Designing a minibinder for a thioesterase sheet edge

The edge of a beta sheet poses a chemical problem: its exposed backbone groups can hydrogen-bond to water, so a binder must replace those bonds while accommodating the greasy, polar and charged side chains nearby. Here the edge belongs to a thioesterase superfamily protein from candidate division Hyd24-12 bacterium ADurb.Bin004.

The target sequence is: MDFDRSDDYCFVCGMSNPSGLRLRPEASDGSCSFEWIPTRELQGWPGITHGGVVTALLDEAMAYASMSIGGRYATAQIAVSFHRPVRTGVPALVRAKVEESRGRRVKTSGEILQGGEVLASGSAVFIRTGG

The starting minibinder, 92 residues long, is: GAFRKALSKLLSPEQAEKLLDNLREALENAQKLSDNPDDWNMIVVSFYDDDDGPGLSLPPVMFPSGESFDDDNFDRFLDEHYGDFLRRLARQ

Predicted complex (target, then binder):
């Protein structure tokens, strides 16, 4: 199923956004992953990726995992646990999966890893809005 | 509490119940994400209406992973973190 990207300006995956990350999440069969190297421009404290950015990437990965099973979605809630800092300049793996789909609700989980260590974990519930 | 009273000015009883259920779920899900009480959790919760899209988005809330919730402290949590926000919004 093709995802609808009406103006291609999403901060994370919009290829037309000159200030965006321009990432290409790989998603299929309820799973999503991509790699990214956090840059200094996205830091909160020196050398540490801003928690809001961490949250946005988890949200994006979990949304892509949801869309990969069909439909368009809005985030109803997201929960994030911050275990350790996500360091700038170090490759990060972001991944997510659908845990349960029931009616219009899709429950997902996600992780951000550096060097094989889980640094932040996420959970979200999405509500199907179309597709 | 103050949160529930402010919420009643913004949402129907059915909509408010859905938001409260969503909040409880978000807190439970956050607790499942960590087995270390020294971690920090964050939740962001929105009400979503099928026909009109997201109607109300609550501000992000940070809290220690070791915090647990029962009926008593759930209402205090709502009042502490969201009460003033919703009260101000409901006056507009």
């Amino acid at each position: 199923m093709d995802f609808d990207r009406s103006d291609d300006y999403c901060f994370v995956c919009g290829m037309s956004n000159p200030s965006g990350l321009r990432l290409r999440p790989e998603a299929s069969d309820g799973s999503c992953s991509f790699e990214w190297i956090p840059t200094r421009e996205l830091q909160g404290w020196p050398g540490i990726t801003h928690g809001g950015v961490v949250t946005a990437l988890l949200d994006e990965a979990m949304a892509y995992a949801s869309m990969s099973i069909g439909g368009r979605y809005a985030t109803a809630q997201i929960a994030v646990s911050f275990h350790r800092p996500v360091r700038t300049g170090v490759p990060a793996l972001v991944r997510a999966k659908v845990e349960e789909s029931r009616g219009r609700r899709v429950k997902t989980s996600g992780e951000i890893l550096q060097g094989g260590e889980v640094l932040a974990s996420g959970s979200a519930v999405f509500i199907r809005t179309g597709g | 509490g103050a949160f529930r009273k402010a919420l009643s000015k913004l949402l129907s009883p059915e909509q408010a119940e859905k938001l409260l259920d969503n909040l409880r779920e978000a807190l439970e899900n956050a607790q499942k994400l960590s087995d270390n009480p020294d971690d920090w959790n964050m939740i962001v919760v929105s009400f979503y209406d099928d026909d009109d899209g997201p109607g109300l988005s609550l501000p992000p809330v940070m809290f220690p992973s070791g915090e647990s919730f029962d009926d008593d402290n759930f209402d205090r949590f709502l009042d502490e973190h969201y009460g003033d926000f919703l009260r101000r919004l409901a006056r507009q």

All structures and binding effects are computed, not measured. The binder's first strand pairs with the target backbone from Ala76 to Phe82, its second helix lies across the sheet, and a loop approaches target Arg104. Each design modifies the running best, initially the starting sequence.

Binder loop residue Ser34 grazes target Ser81 and His83. On the pairing strand, Met42 touches target Thr55 and Val80, and Ile43 meets target Ala79. Is the Ser34Glu, Met42Ile, Ile43Val variant an improvement?

Result: No, it is a predicted step backward. Ile42 trades target Thr55 for Phe82, while binder Leu33 loses part of its footprint. The strand replacements may shift how the helix sits.

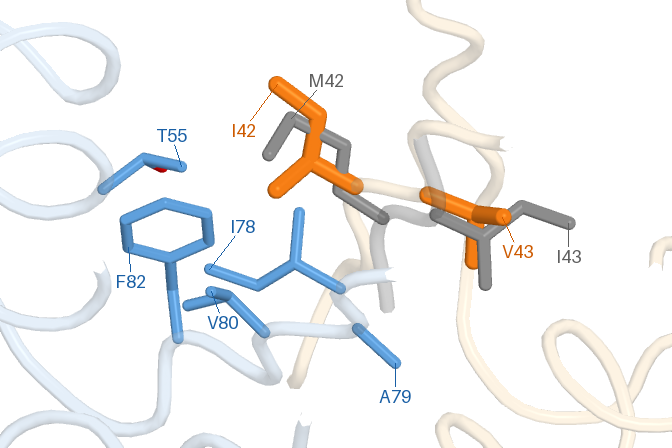
Met42Ile and Ile43Val, with old side chains gray, new ones orange, and target residues including Thr55, Ala79 and Phe82 blue. Here and below, any dashes link polar atoms that lie close in one sampled model; the discussion ignores those that don't recur across predictions.

In the binder's second helix, Ala26 rests against target Gln77, Asn29 hydrogen-bonds to target Lys107, and Ala30 skims target Ala79. True or false: Ala26Asn, Asn29Gln and Ala30Val would cost some binding?

Result: True, much predicted binding is lost. Asn26 bonds to target Gln77, but binder Asn22 and Glu25 lose hydrogen bonds there, and the Lys107 bond disappears. Larger side chains may crowd this helix face.

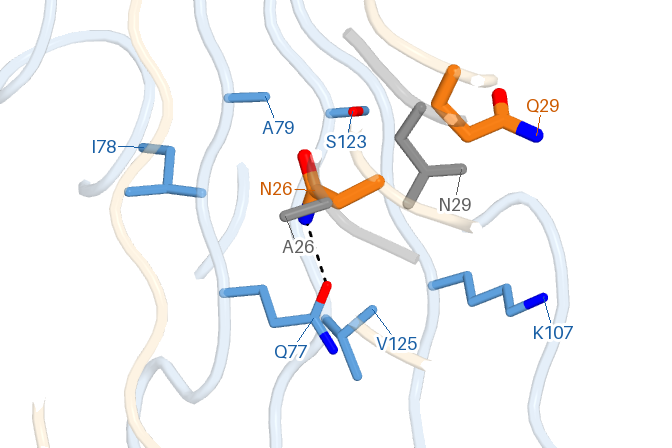
Ala26Asn and Asn29Gln beside target Gln77, Lys107 and Ser123.

Binder helix residue Asn22 hydrogen-bonds to target Gln77 and the Ala76 backbone, as Asn29 does to target Lys107. How do Asn22His and Asn29Leu change affinity?

Result: They lower predicted affinity. His22 keeps only a backbone hydrogen bond with Gln77, and Leu29 leans on target Ser123, apparently too little to repay the lost polar bonds.

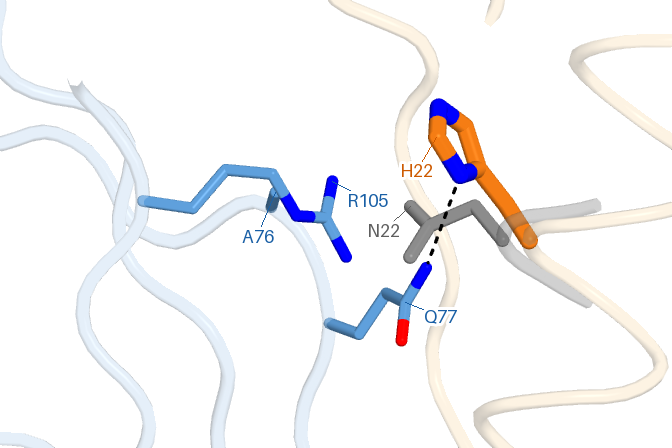
Asn22His near target Ala76, Gln77 and Arg105.

Binder loop residue Tyr48 lies against target Ala74, Ile127 and Thr129, while the binder's Leu20 (helix) and Asp52 (loop) make no lasting target contact. Do Leu20Ile, Tyr48Ile and Asp52Gly reduce binding?

Result: No, predicted binding increases, and all three replacements enter the running best. Ile48 nestles against target Ala76 and Ile127, although binder Asp50 loses its salt bridge to target Arg104. A compact hydrocarbon may suit this nonpolar patch, and glycine may relax the loop, but their effects cannot be separated.

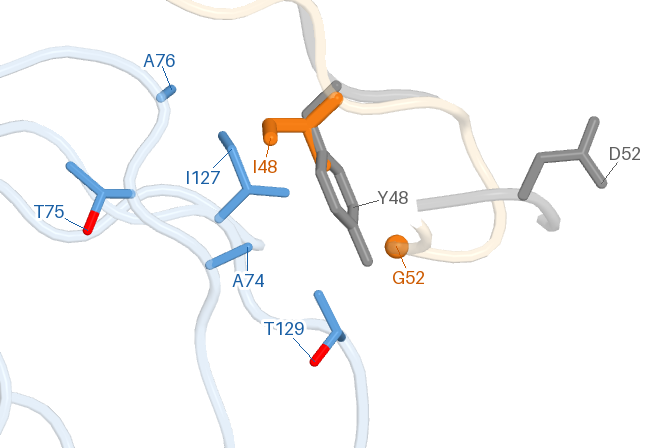
Tyr48Ile and Asp52Gly with target Ala74, Ala76, Ile127 and Thr129.

Binder Asp50 now only brushes target Arg104, and Gly83, in the binder's third helix, has no steady target partner. Is the Asp50Pro, Gly83Leu variant an improvement over the running best?

Result: Yes, a predicted improvement, and both replacements carry forward. Pro50 rests against Arg104 with a backbone hydrogen bond, and binder Asp51 gains a salt bridge to that arginine. Proline's rigid ring may hold the loop in place, though Leu83 could contribute indirectly.

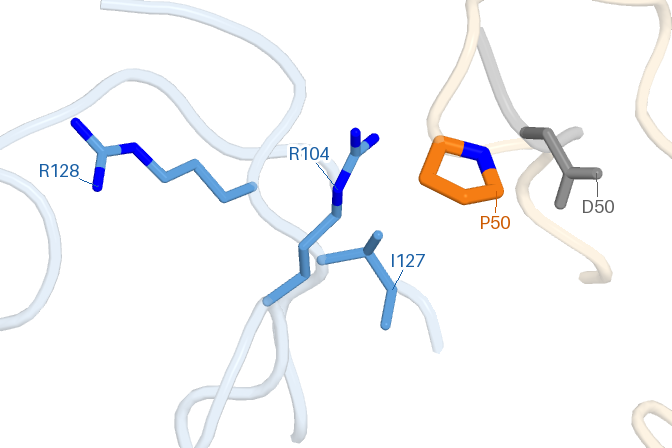
Asp50Pro beside target Arg104, Ile127 and Arg128.

Binder Asn29 now only skims the sheet. On the pairing strand, Asn41 hydrogen-bonds to target Ser81 and Val44 touches target Ile78. True or false: Asn29Asp, Asn41Met and Val44Thr would cost some binding?

Result: True, predicted binding is lost. Asp29 gains a salt bridge to target Lys107, but helix bonds to target Gln77 vanish, Met41 loses the Ser81 bond, and Thr44 keeps only backbone pairing. These losses seem to outweigh the new charge pair.

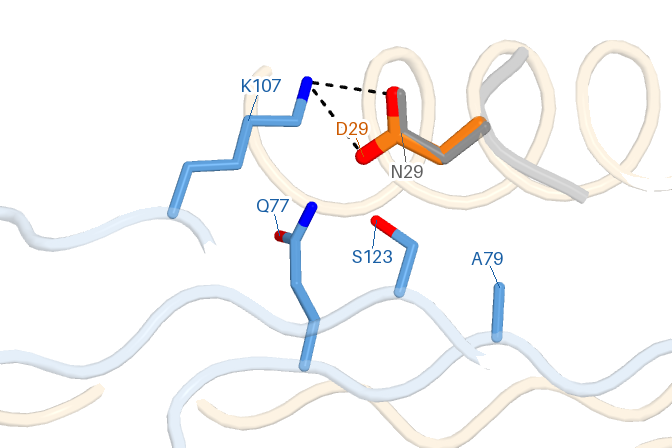
Asn29Asp with target Gln77, Ala79, Lys107 and Ser123.

Binder helix residue Leu19 has no steady target contact, and strand residue Trp40 pairs with the backbone of target Phe82. How do Leu19Phe and Trp40Ile change affinity?

Result: They are expected to lower it. Ile40 preserves the pairing, yet the distant binder loop loosens from target Ala74 and Arg104. Contacts at the replaced positions do not explain why.

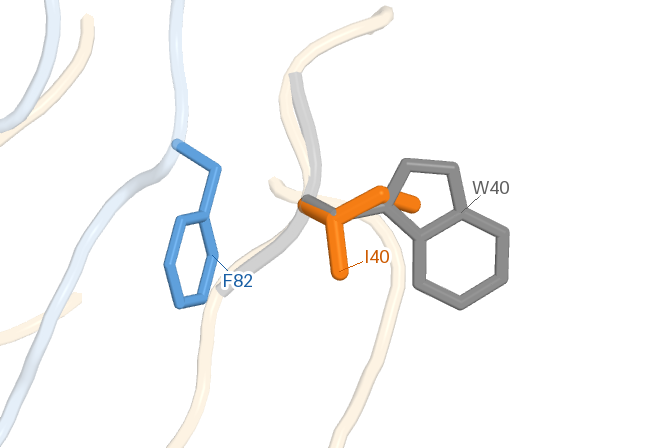
Trp40Ile next to target Phe82.

Binder Ala30 grazes target Ala79, Ile48 covers target Ala74 through Ala76 and Ile127, and Pro50 meets target Arg104. Do Ala30Val, Ile48Tyr and Pro50Asp reduce binding?

Result: Yes, they reduce modelled binding. Tyr48 touches only Ala74, and Asp50 keeps just the backbone hydrogen bond. Val30 takes over target Val80 and Ser81 from binder Leu33, so the helix seems merely to trade contacts while the loop fits less closely.

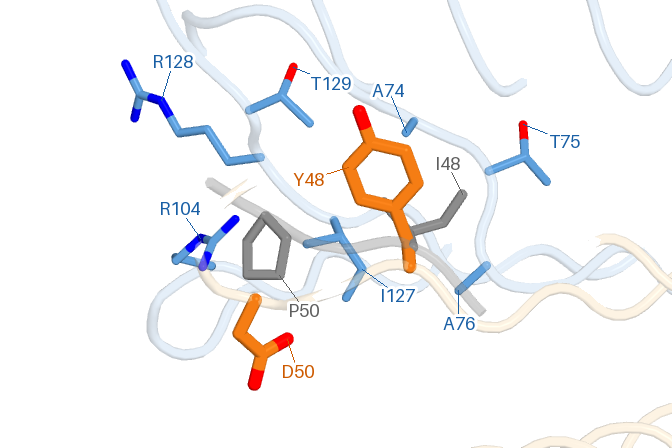
Ile48Tyr and Pro50Asp among target Ala74, Ala76, Arg104 and Ile127.

Binder Asn29 lightly touches target Gln77, Ala79 and Ser123. Loop residue Asp39 contacts target Phe82 and His83, and strand residue Val45 meets target Gln77. Is the Asn29Met, Asp39Gln, Val45Met variant an improvement?

Result: No, it is a large predicted step backward. Met29 reaches target Ser123 through Val125, but Gln39 loses Phe82, and binder Asn22 and Ala26 lose backbone hydrogen bonds with Gln77. The longer side chains may displace the helix.

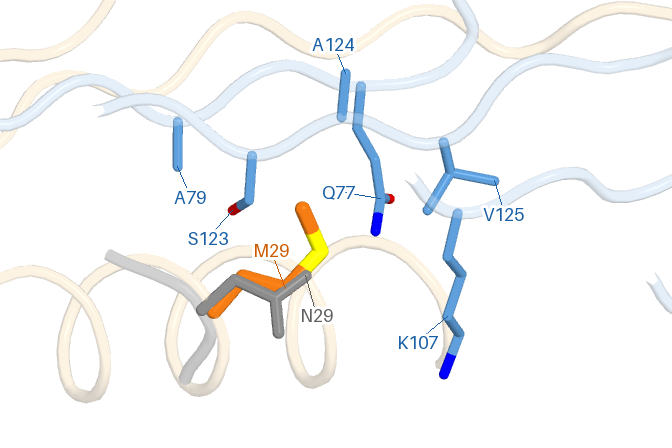
Asn29Met near target Gln77, Ser123, Ala124 and Val125.

On the binder strand, Trp40 pairs with target Phe82 and Ile43 covers target Ala79. True or false: Trp40Tyr and Ile43Thr would cost some binding?

Result: True, and the predicted loss is large. The contacts persist, so they offer no explanation. Threonine's hydroxyl may be poorly suited beside alanine's methyl group, or the original side chains may support the binder's fold.

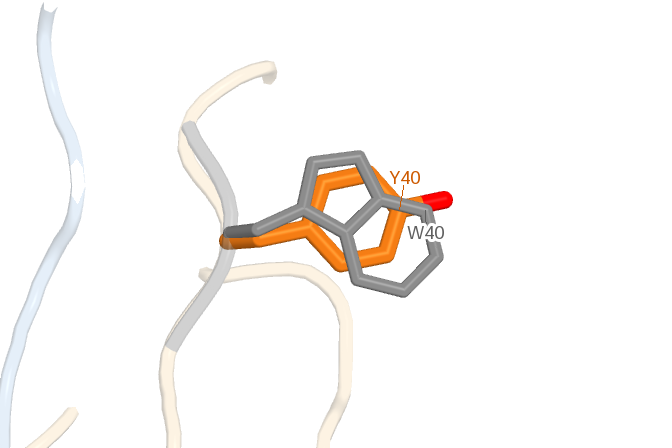
Trp40Tyr, with no target residue close enough to be drawn.

Binder helix residue Glu25 hydrogen-bonds to target Gln77 and forms a salt bridge with target Arg105. In the loop, Ile48 covers the patch around target Ile127 and Pro50 meets target Arg104. How do Glu25Asn, Ile48Val and Pro50Ala change affinity?

Result: Computed affinity falls. Asn25 makes hydrogen bonds but no salt bridge, Val48 loses target Thr75, and Ala50 scarcely reaches Arg104, whose bridge to binder Asp51 breaks. Lost charge pairing and shorter reach are plausible causes.

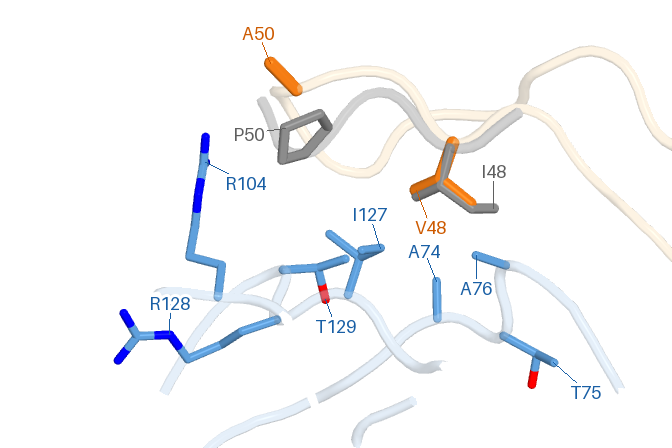
Ile48Val and Pro50Ala with target Thr75, Arg104 and Ile127.

Binder Glu25 pairs with the charge of target Arg105, Trp40 with the backbone of target Phe82, and Pro50 lies against target Arg104. Do Glu25Arg, Trp40Tyr and Pro50Ala reduce binding?

Result: Yes, predicted binding drops sharply. Tyr40 keeps its pairing, but Arg25 loses the salt bridge and Ala50 only grazes Arg104. A positive charge probably suits this basic surface poorly, though the other replacements may share the blame.

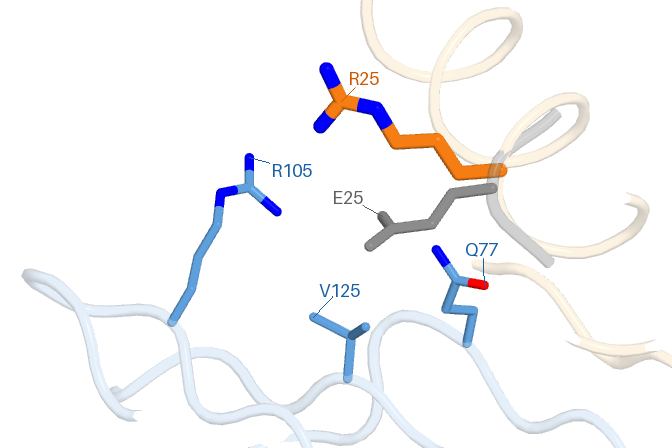
Glu25Arg beside target Gln77, Arg105 and Val125.

Binder Leu19 lacks a steady target partner, whereas Pro50 both touches and hydrogen-bonds to target Arg104. Is the Leu19Phe, Pro50Asp variant an improvement?

Result: No, modelled binding takes a step backward. Asp50 makes only slight contact, and binder Asp51 loses its salt bridge. Loop shape may matter more here than another negative charge, although Phe19 could also contribute.

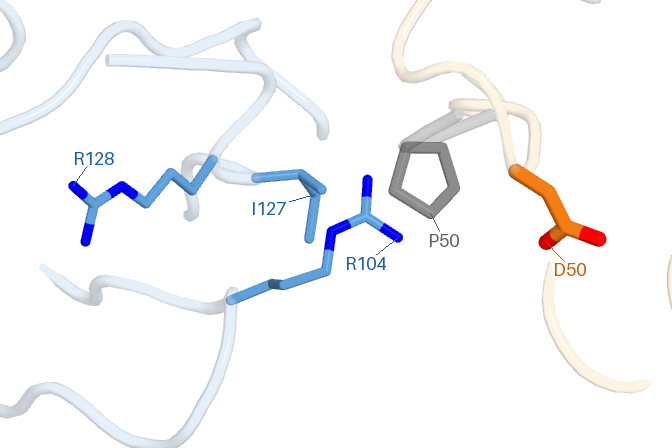
Pro50Asp near target Arg104, Ile127 and Arg128.

Binder helix residue Leu33 spans target Ala79 through Ser81 and Ser121 through Ser123. Nearby, binder Asn29 skims the sheet and Asn41 bonds to target Ser81. True or false: Asn29Gln, Leu33Phe and Asn41Leu would cost some binding?

Result: True, predicted binding suffers heavily. Gln29 touches Ser123, but Phe33 keeps only the Ser121 through Ser123 stretch, Leu41 loses the hydrogen bond, and helix bonds to target Gln77 break. The ring may be too bulky to settle across both strands.

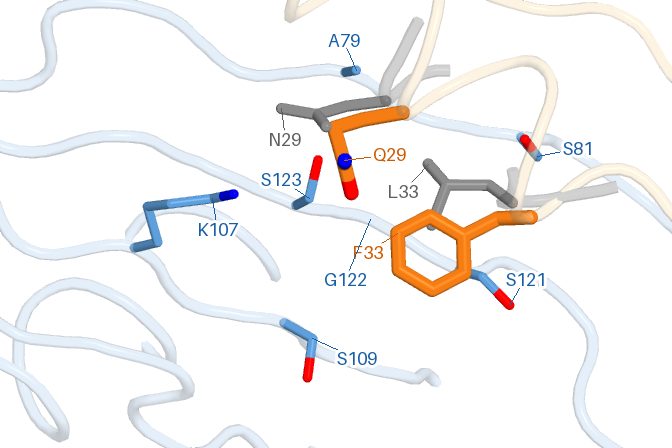
Leu33Phe and Asn29Gln over target Ala79, Ser81, Gly122 and Ser123.

Binder Leu33 straddles the target strands bearing Ala79 and Gly122, while binder Ile48 covers the patch around target Ile127. How do Leu33His and Ile48Asp change affinity?

Result: They greatly lower predicted affinity. The binder cannot be placed reliably, so its new contacts are unknown. Exchanging hydrocarbons for polar or charged groups probably makes both positions costly to bury.

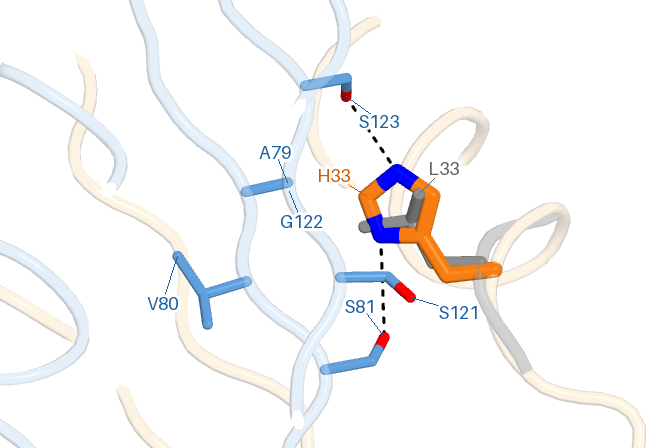
Leu33His with target Ala79 through Ser81 and Ser121 through Ser123.

Binder Glu25 and Asp51 form salt bridges with target Arg105 and Arg104 respectively, and binder Leu33 lies across the sheet. Do Glu25Arg, Leu33Asn and Asp51Glu reduce binding?

Result: Yes, computed binding falls steeply. Arg25 sits near the like charges of target Arg105 and Lys107, and Glu51 loses the bridge. Asn33 hydrogen-bonds to target Ser123 and the Ala79 backbone but covers less surface. Repulsion and lost contact probably act together.

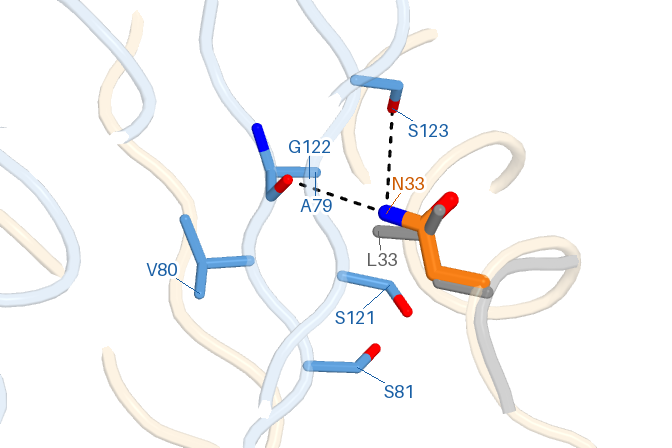
Leu33Asn beside target Ala79, Ser121, Gly122 and Ser123.

Along the binder strand, Met42 touches target Thr55, Val45 meets target Gln77, and Ser46 pairs with target Ala76. Is the Met42Phe, Val45Leu, Ser46Asn variant an improvement?

Result: No, it is a large predicted setback. Phe42 adds contact with target Phe82 and Asn46 bonds to the backbone of target Thr75, but Leu45 only brushes Gln77 and the loop loosens from target Arg104. Extra bulk may push the neighboring loop out of position.

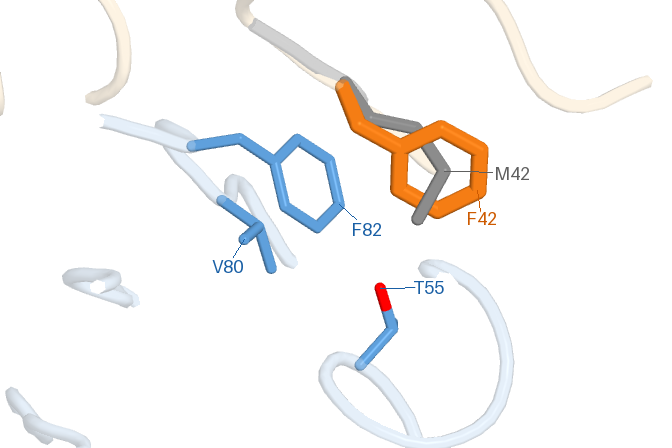
Met42Phe among target Thr55, Val80 and Phe82.

The best design overall carries Leu20Ile, Tyr48Ile, Asp50Pro, Asp52Gly and Gly83Leu. It is predicted to bind better than the start, with a confidently modelled interface.

Its sequence is: GAFRKALSKLLSPEQAEKLIDNLREALENAQKLSDNPDDWNMIVVSFIDPDGGPGLSLPPVMFPSGESFDDDNFDRFLDEHYLDFLRRLARQ

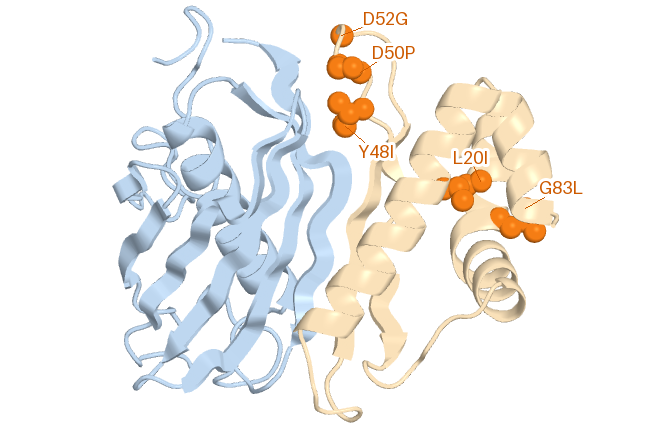
The whole final complex, with the target pale blue, the binder pale orange, and side chains that differ from the start as orange spheres.

What does this target want? The predictions favor a binder strand whose positions 40, 42, 44 and 46 pair with the backbone of target Phe82, Val80, Ile78 and Ala76. Around it they favor medium-sized hydrocarbons: binder Leu33 across the sheet, Met42 by target Thr55, Ile43 over target Ala79 and Ile48 beside target Ile127. They also favor acidic partners for the arginines, binder Glu25 for target Arg105 and binder Asp51 for target Arg104, with Pro50 probably shaping the loop. Polar binder residues Asp39 and Asn41 suit target His83 and Ser81.

Because the replacements come in groups, each preference remains an inference. Overall, the predictions favor keeping Trp40, keeping helix positions 26, 29 and 30 small, and preserving the hydrogen bonds around target Gln77. They disfavor positive charge at binder position 25, polar or aromatic side chains at 33 and 48, and added bulk that gains a local contact by disturbing others.